The target is a TonB C-terminal domain-containing protein from Sphingomonadales.

Target sequence: MRVLMVLLGLAGAAPATAATTWPEAASGALRAAQAMPRSAVVRHATCVARVRVAVDGNGLITRYDIVKPCAEPILTRSTDELFFKVGQLPPPPARRPASLEIEVRWPPKG

Starting nanobody, numbered sequentially along the chain: QVQLVESGGGLVQAGGSLRLSCAASGFTSDLYTMAWFRRAPGKEREFVAAISLDTRVTFYTDSVKGRFTISRDHAKNTVSLQMNSLRPEDTAVYYCAAFRGRSFSVEDDDYDYWGQGTRVTVSA

A model of the two together, with the target as the first chain:
Amino acid sequence: MRVLMVLLGLAGAAPATAATTWPEAASGALRAAQAMPRSAVVRHATCVARVRVAVDGNGLITRYDIVKPCAEPILTRSTDELFFKVGQLPPPPARRPASLEIEVRWPPKG
Amino acid sequence: QVQLVESGGGLVQAGGSLRLSCAASGFTSDLYTMAWFRRAPGKEREFVAAISLDTRVTFYTDSVKGRFTISRDHAKNTVSLQMNSLRPEDTAVYYCAAFRGRSFSVEDDDYDYWGQGTRVTVSA
């Protein structure tokens, strides 16, 4: 009981980087740049697109793949425009090229 | 199979303009991205511009932004690169490239289909 309780407590207690991980920082930067197109608001259009994004050691976006696109064409366009607008994400850990798969939600959650 | 054919290269004086075209043929119905790359003498092939064929969102490398315009011609899966205010450092062989995913990449290794290239020479 004592060894198991200590190991479980240590394993679950405090991940040192949970609030500032690179995936969280990258997702936050994208969300901050999102803007709903007016026509999508009027139609109550929603989407969760899945996108794989690759960056270089400085965070410059070098590739993205829209793995699951939006059904609404205007939101598919907004997803492309988001990556063009952002251009560069926070630098990845150790300044090494990295990739992540993220959900791009339309409308963005605050 | 997809075949890409570039045209429009040539010799031009600095400050001049050229318009390149790339025509895609074969099984093209699910191409989503077409791009231009260039290779200057003694250098690696580098990304110039890309266009998403369905959304028409465009991407440019910084050195050509404001001078080059990529566009799509609806009639024949043709993509054009209008090159204005040309400089001697724009001298290169220009290549058209494509791949099928809803994707963007600056890396030439990510593109499946390539043209043979068209030479652009910009004299001082």
């Amino acid at each position: 009981m004592r060894v198991l309780m200590v190991l479980l407590g240590l394993a679950g207690a405090a991940p040192a980087t949970a609030a500032t991980t690179w995936p969280e920082a990258a997702s936050g930067a994208l969300r901050a740049a999102q803007a709903m197109p007016r026509s999508a608001v009027v139609r109550h259009a929603t989407c969760v697109a899945r996108v794989r994004v690759a960056v270089d050691g400085n965070g410059l976006i070098t590739r993205y793949d829209i793995v699951k696109p939006c059904a609404e064409p205007i939101l598919t366009r907004s997803t492309d425009e988001l990556f063009f607008k952002v251009g560069q994400l926070p630098p990845p850990p150790a300044r090494r090229p990295a990739s992540l798969e993220i959900e791009v939600r339309w409308p963005p959650k605050g | 199979q997809v075949q890409l054919v570039e045209s429009g290269g040539g010799l031009v004086q600095a400050g001049g303009s050229l318009r390149l075209s790339c025509a895609a043929s074969g099984f093209t119905s699910d191409l989503y991205t077409m791009a231009w790359f260039r290779r200057a003498p003694g250098k690696e092939r580098e990304f110039v511009a890309a266009i998403s064929l369905d959304t028409r969102v465009t991407f440019y490398t910084d050195s050509v932004k404001g001078r080059f315009t990529i566009s799509r011609d609806h009639a024949k899966n043709t993509v054009s690169l209008q090159m204005n205010s040309l400089r001697p450092e724009d001298t290169a062989v220009y290549y058209c490239a494509a791949f099928r995913g809803r994707s963007f990449s600056v890396e030439d290794d990510d593109y499946d289909y390539w043209g043979q290239g068209t030479r652009v020479t910009v004299s001082a």

All structures and binding outcomes here are predictions from modeled complexes, not measurements.

The first candidate carries R102Y+E107T in the binder's CDR3. R102 lies against target I66 and P69, with a backbone hydrogen bond to I66, while E107 has no steady partner. The binder bearing this pair is predicted to engage the target more tightly than the starting design does, and becomes the current lead. Y102 keeps both interactions with I66 but trades P69 for the target's helical T76 and D80. T107 stays unengaged, so the ring's fit against the helix is the likelier, though unisolated, cause.

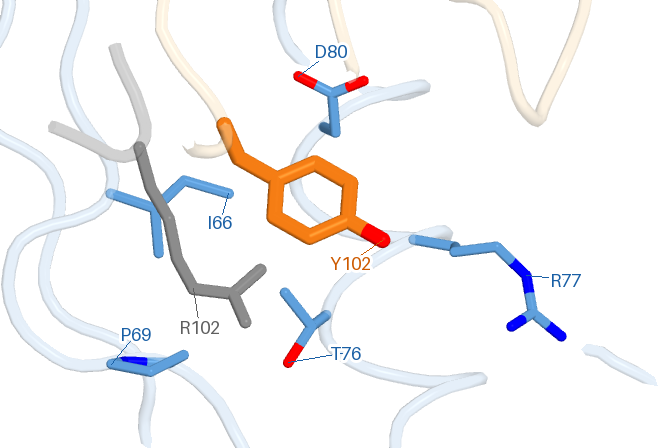
R102Y near target I66, P69, T76 and D80, with the old side chain gray, the new one orange and target residues blue. These views use one predicted model apiece and draw its polar contacts as dashes; some don't hold up in repeat predictions, and the text doesn't count them.

D54S+V57G+S103A+F104M spans CDR2 and CDR3. Binder D54 touches target R77, V57 covers target E81, F84 and K85, S103 hydrogen-bonds to target D65, and F104 rests on target T62, Y64 and F84. Compared with the current lead, the set produces looser predicted binding. S54 gains a hydrogen bond to target D80, but G57 only grazes F84, A103 loses the D65 bond, and M104 misses T62. The losses probably outweigh the gain.

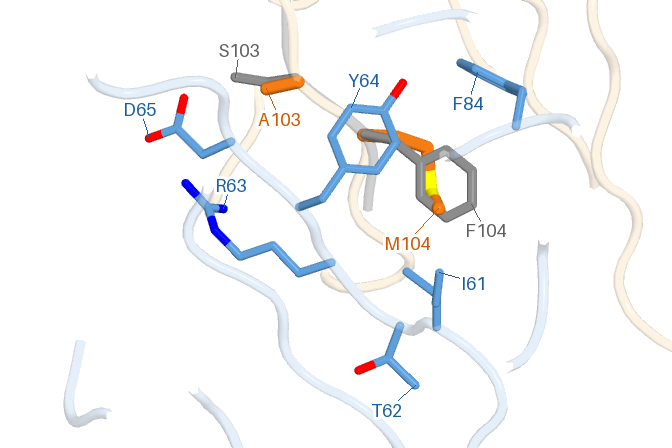
F104M and S103A beside target T62, Y64, D65 and F84.

T33I+V57G alters CDR1's T33, which skims target F84, and V57, which lies along the same target helix. Under these replacements, predicted affinity moves sharply downward. No reliable complex emerges, so added bulk at 33 cannot be separated from lost packing at 57.

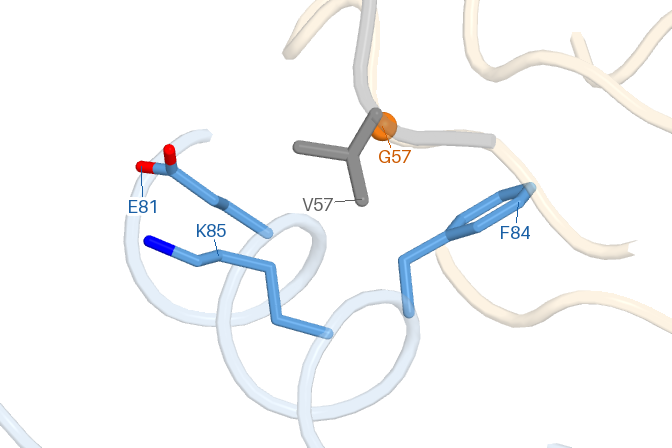
V57G, overlaid on the current lead's pose, with target E81, F84 and K85.

D54Q+S103V changes the binder's contact with target R77 and its hydrogen bond to target D65. Introduced together, they give a predicted affinity that is severely compromised. The binder's placement is uncertain, although valine's lack of a hydroxyl may contribute.

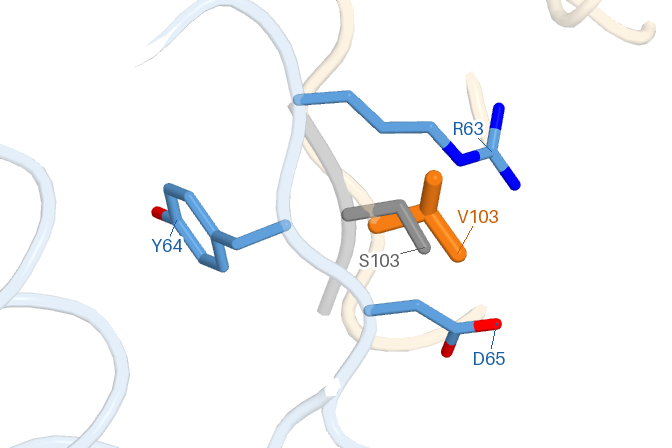
S103V beside target R63, Y64 and D65.

D54E+Y102F+S103T+D110G revisits those two positions, along with Y102, against target I66, T76 and D80, and D110, which forms a salt bridge with target R63. This candidate is expected to engage the target far less tightly than the current lead does. Its contacts are unresolved. Glycine cannot keep the salt bridge, but that is only one possible cause.

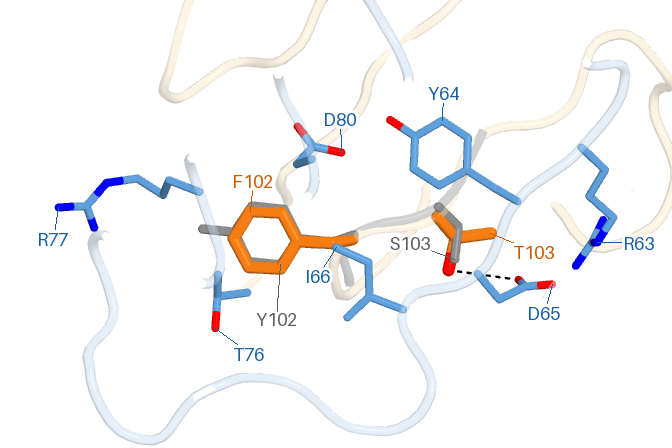
Y102F and S103T with target D65, I66, T76 and D80.

T33I alone replaces the binder threonine at the edge of target F84. Compared with the current lead, it produces much looser predicted binding, with no dependable arrangement of the two chains. The larger, nonpolar side chain seems poorly accommodated among its present neighbors, though no contacts show why.

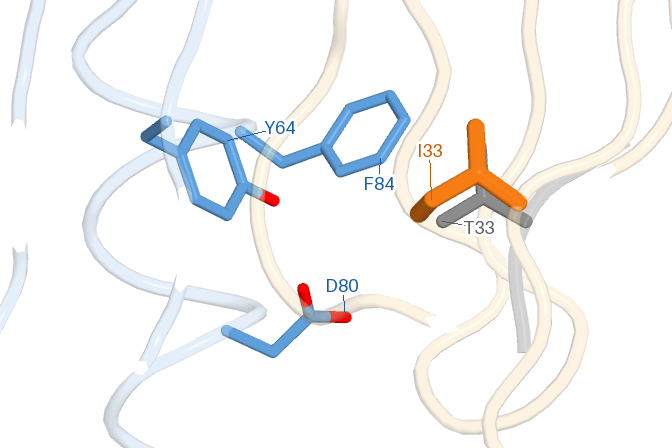
T33I, overlaid on the current lead's pose, near target Y64, D80 and F84.

S52R+V57G+S103A+F104M changes CDR2's S52, which hydrogen-bonds to target D80 and touches F84, plus V57 on the target helix and S103 and F104 along the target strand. Modeled affinity drops steeply. No trustworthy complex is available, but a long arginine and reduced packing nearby could both play a part.

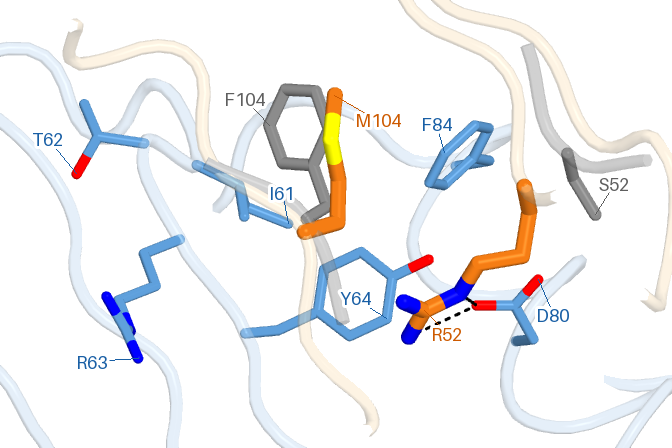
F104M and S52R among target T62, Y64, D80 and F84.

In S52H+D54S+F99L+S103G, the outgoing serines hydrogen-bond to target D80 and D65 respectively, D54 touches target R77, and F99 has no steady contact. The set gives a predicted affinity that is greatly improved, and becomes the current lead. H52 keeps the D80 bond while lying against target D80, E81 and F84, and the G103 backbone also bonds to D80. S54 brushes E81, and L99 remains unengaged. The fuller hold around D80 may outweigh the loss of Y102's backbone bond to target I66 and of V57's contacts with target E81 and K85, but no single replacement can take the credit.

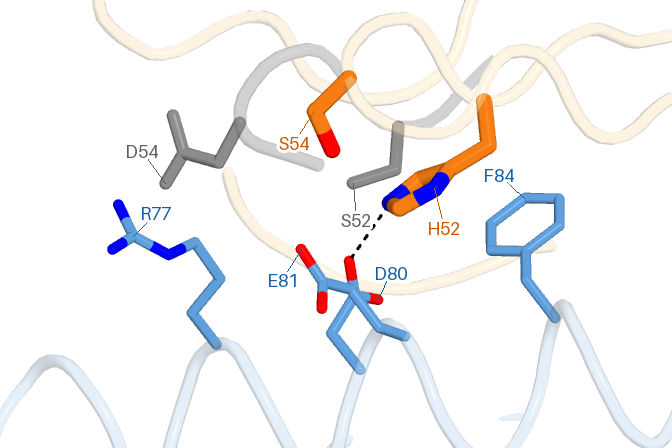
S52H and D54S beside target R77, D80, E81 and F84.

T55A+F104L+S105Y+D110L involves binder T55 against target E81, F104 against target T62, Y64 and F84, and S105 and D110, both at target R63. The resulting binder is predicted to hold the target far less tightly than the current lead does. It finds no convincing position, plausibly because an aromatic ring at 104 and the salt bridge disappear together.

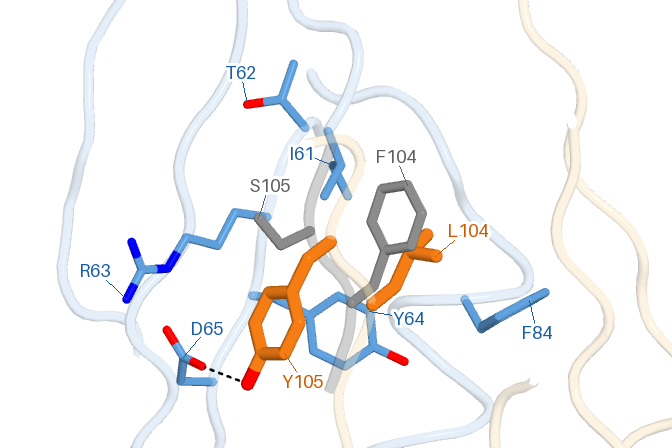
F104L and S105Y with target T62, R63, Y64 and F84.

H52R+V57G+F104M+V106R replaces three binder residues around target F84, as well as V106, which touches target T62 and pairs with its backbone. Relative to the current lead, the combination produces much looser computed binding. The geometry is uncertain, but two long, charged side chains may be hard to fit at these packed positions.

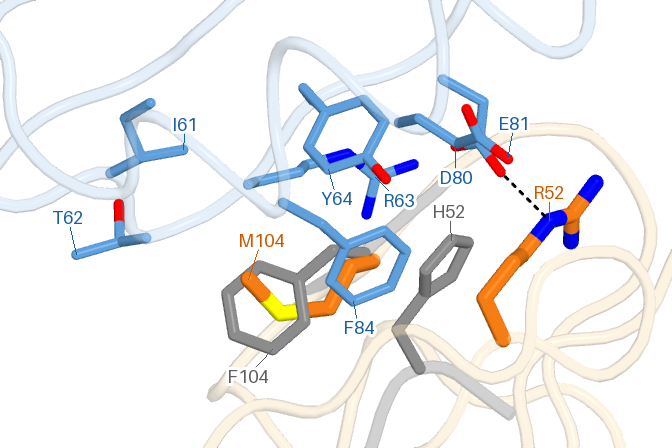
F104M and H52R near target Y64, D80, E81 and F84.

H52R alone exchanges the binder histidine that bonds to target D80 and meets E81 and F84. Under this replacement, predicted affinity moves far downward. R52 forms a salt bridge with D80, hydrogen-bonds to target Y64 and still touches F84, so the new contacts do not readily explain the loss. Histidine's compact ring may suit this site in a way that complementary charge cannot replace.

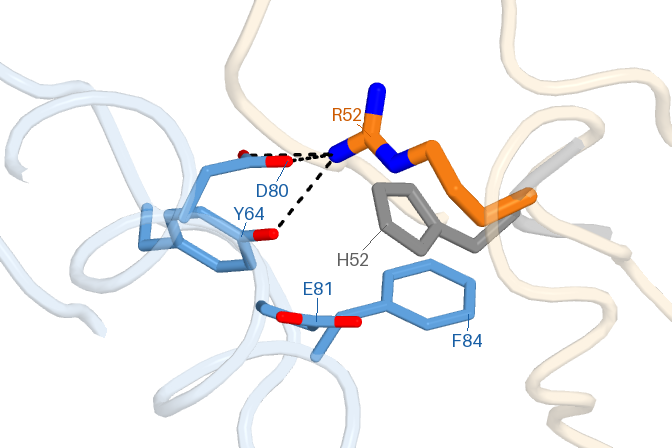
H52R with target Y64, D80, E81 and F84.

T33V+G103D+F104M+D110S changes binder T33 and F104, both on target F84, G103, bonded to target D80, and D110, paired with target R63. The set gives an expected affinity that is badly compromised. No clear binding mode results. An aspartate near the target's acidic D80 and the missing salt bridge are both plausible liabilities.

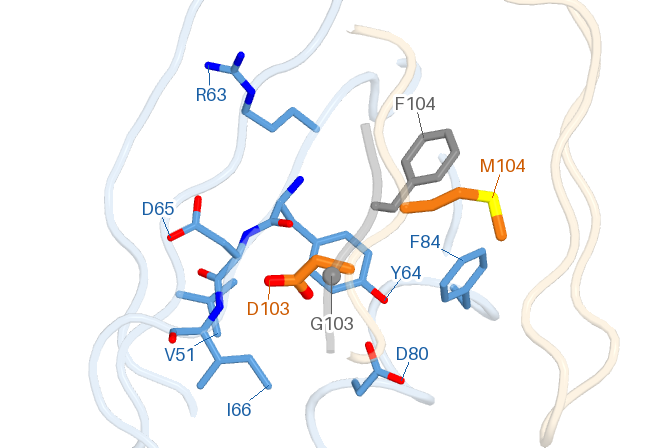
F104M and G103D, overlaid on the current lead's pose, with target Y64, D65, D80 and F84.

T33I returns alone, now in a binder that carries H52 and whose T33 rests against target F84. This candidate is predicted to engage the target more tightly than the current lead does, and takes its place. I33 keeps the F84 contact, while H52 gives up packing against target D80 and E81 but retains its hydrogen bond. Isoleucine offers the phenyl ring a more hydrophobic partner. Since the same replacement was strongly unfavorable earlier, its benefit appears to depend on the intervening changes at binder positions 52, 54, 99 and 103.

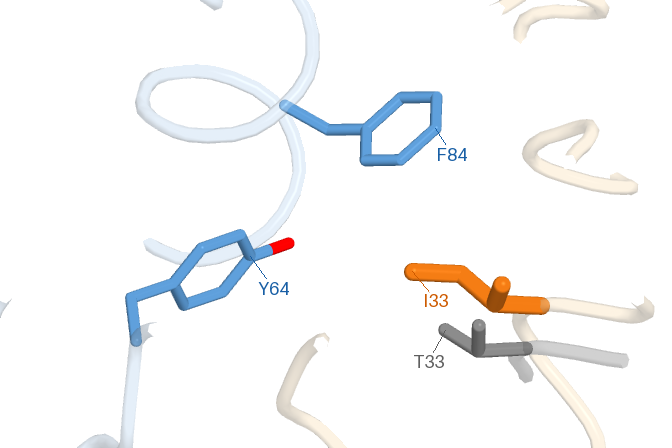
T33I beside target Y64 and F84.

F59I+D110E alters CDR2's F59, which spans target L60 and F84, and the binder's salt bridge to target R63. Compared with the current lead, the pair produces looser modeled binding. E110 preserves the bridge and lies against R63, whereas I59 reaches only F84. Losing L60 is a likely cause, although the longer acid may carry its own cost.

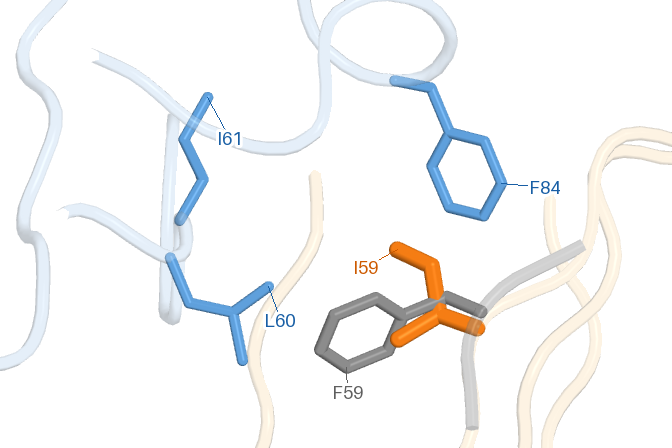
F59I with target L60, I61 and F84.

A50L+F59N+S105F+D110R affects binder A50, on the fringe of target F84, F59, on target L60 and F84, and the two partners of target R63. Predicted affinity falls a long way, and the complex cannot be placed reliably. Arginine at 110 would set like charges together, and asparagine at 59 would remove hydrophobic cover, so either could contribute.

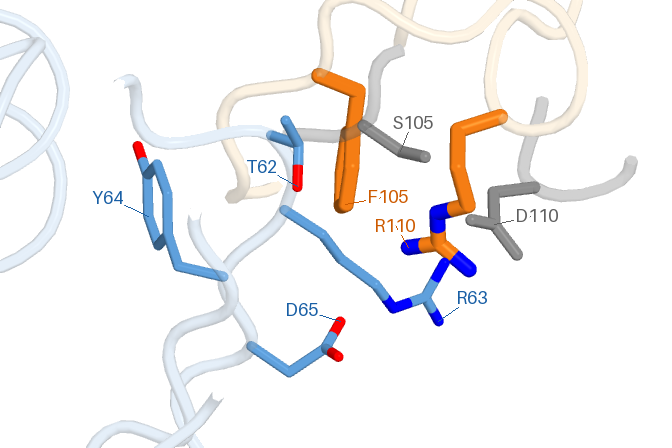
S105F and D110R along target T62, R63, Y64 and D65.

Y32N+F104H replaces CDR1's Y32, in faint contact with target D80, and the binder ring seated among target T62, Y64 and F84. Together they give a computed affinity that is heavily compromised. N32 gains a hydrogen bond to D80, but binder S54 loses one to target E81. H104 keeps its backbone bond to Y64 yet no longer reaches T62. A smaller, more polar ring probably suits this aromatic patch poorly, though its effect is not isolated.

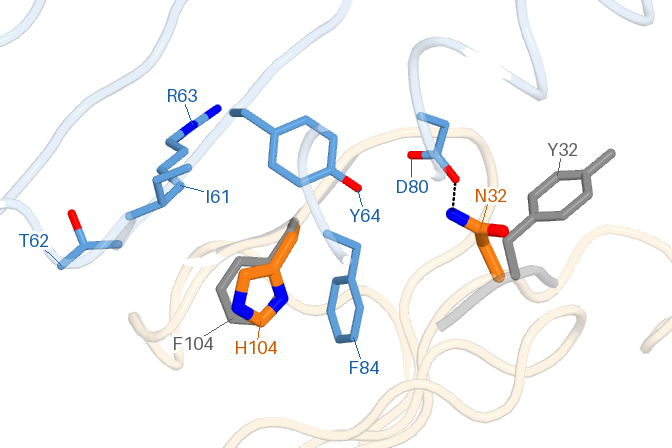
F104H and Y32N near target T62, Y64, D80 and F84.

H52S restores the binder's original serine where histidine bonds to target D80 and touches F84. This binder is expected to engage the target much less tightly than the current lead does. S52 makes only glancing contact with D80, suggesting that histidine's reach matters here. Every candidate combining I33 with S52 has fared poorly, which hints that the two positions are coupled.

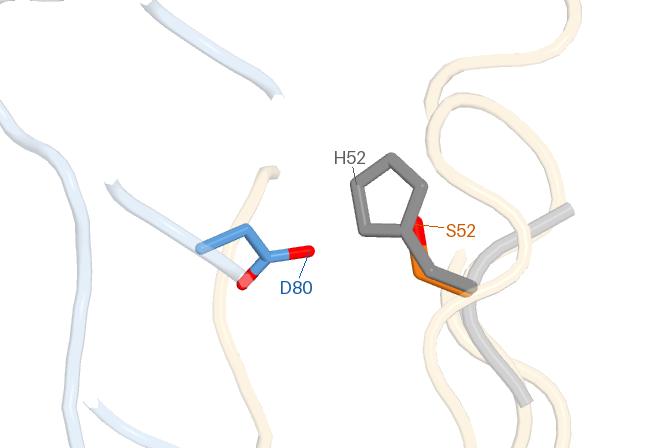
H52S beside target D80, with the current lead overlaid on the candidate's pose.

V106S changes the CDR3 valine that lies against target T62 and hydrogen-bonds to its backbone. Set against the current lead, it produces much looser predicted binding, without a well-defined complex. Serine could make the same backbone bond, so valine's nonpolar bulk and preference for extended strands probably help hold this pairing in place.

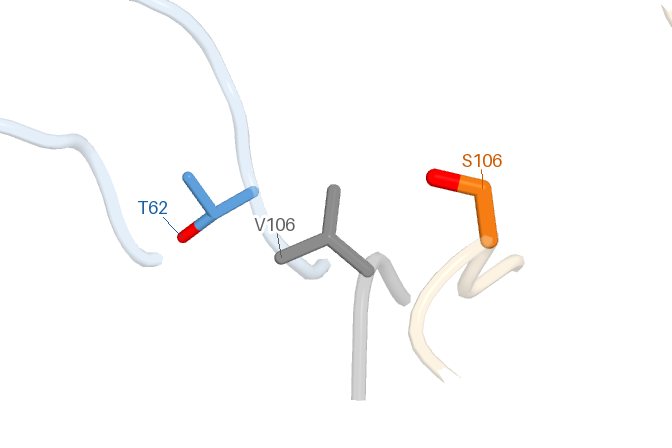
V106S beside target T62.

H52T+T55V+G103Q+F104M replaces binder H52 and G103, both bonded to target D80, T55, against target E81, and F104, against target T62, Y64 and F84. Under this set, modeled affinity moves strongly downward. The contacts remain undetermined, but shortening residue 52 and adding a side chain at 103 could disturb the arrangement around D80.

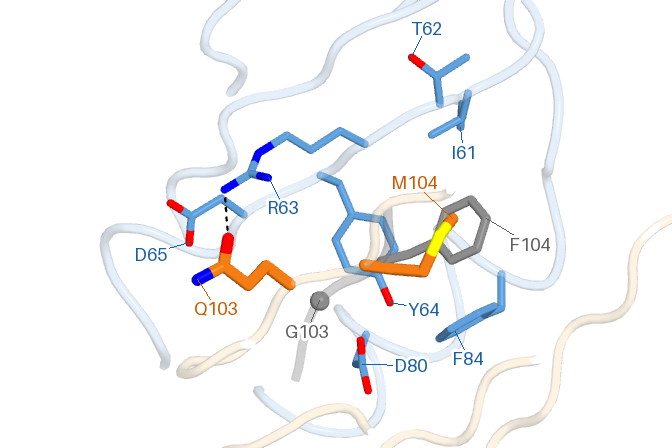
F104M and G103Q with target T62, Y64, D65, D80 and F84.

The best design overall carries T33I+S52H+D54S+F99L+R102Y+S103G+E107T. Its interface is modeled with confidence, and it is predicted to bind far more tightly than the starting nanobody.

Final sequence: QVQLVESGGGLVQAGGSLRLSCAASGFTSDLYIMAWFRRAPGKEREFVAAIHLSTRVTFYTDSVKGRFTISRDHAKNTVSLQMNSLRPEDTAVYYCAALRGYGFSVTDDDYDYWGQGTRVTVSA

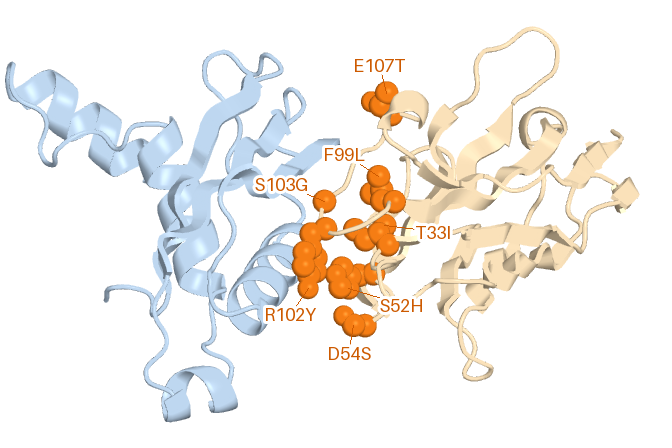
The final complex, with the target pale blue, the binder pale orange and side chains that differ from the start as orange spheres.

The predictions favor a binder that holds both the target's helix and its neighboring strand. On the helix, target F84 takes a largely hydrophobic surround of binder I33, H52, V57, F59 and F104, with F59 extending to target L60. The target's acidic residues are best met by compact hydrogen-bonding groups: binder H52 and the G103 backbone at D80, and S54 at E81, with T55 alongside. Histidine is clearly preferred to serine or arginine at 52, and isoleucine at 33 helps only in the background containing that histidine. Binder Y102 links the two surfaces, lying across target I66, T76, R77 and D80.

Along the strand, the models favor backbone pairing of binder F104 and V106 with target Y64 and T62, supported by a phenyl ring at 104 and a branched, nonpolar side chain at 106. Binder S105 and an acid at 110 attend to target R63. The predictions argue directly against serine at 106. They also disfavor glycine at 57, replacing the phenylalanines at 59 or 104, and removing the negative charge at 110, although those cautions rest on replacements made in combination.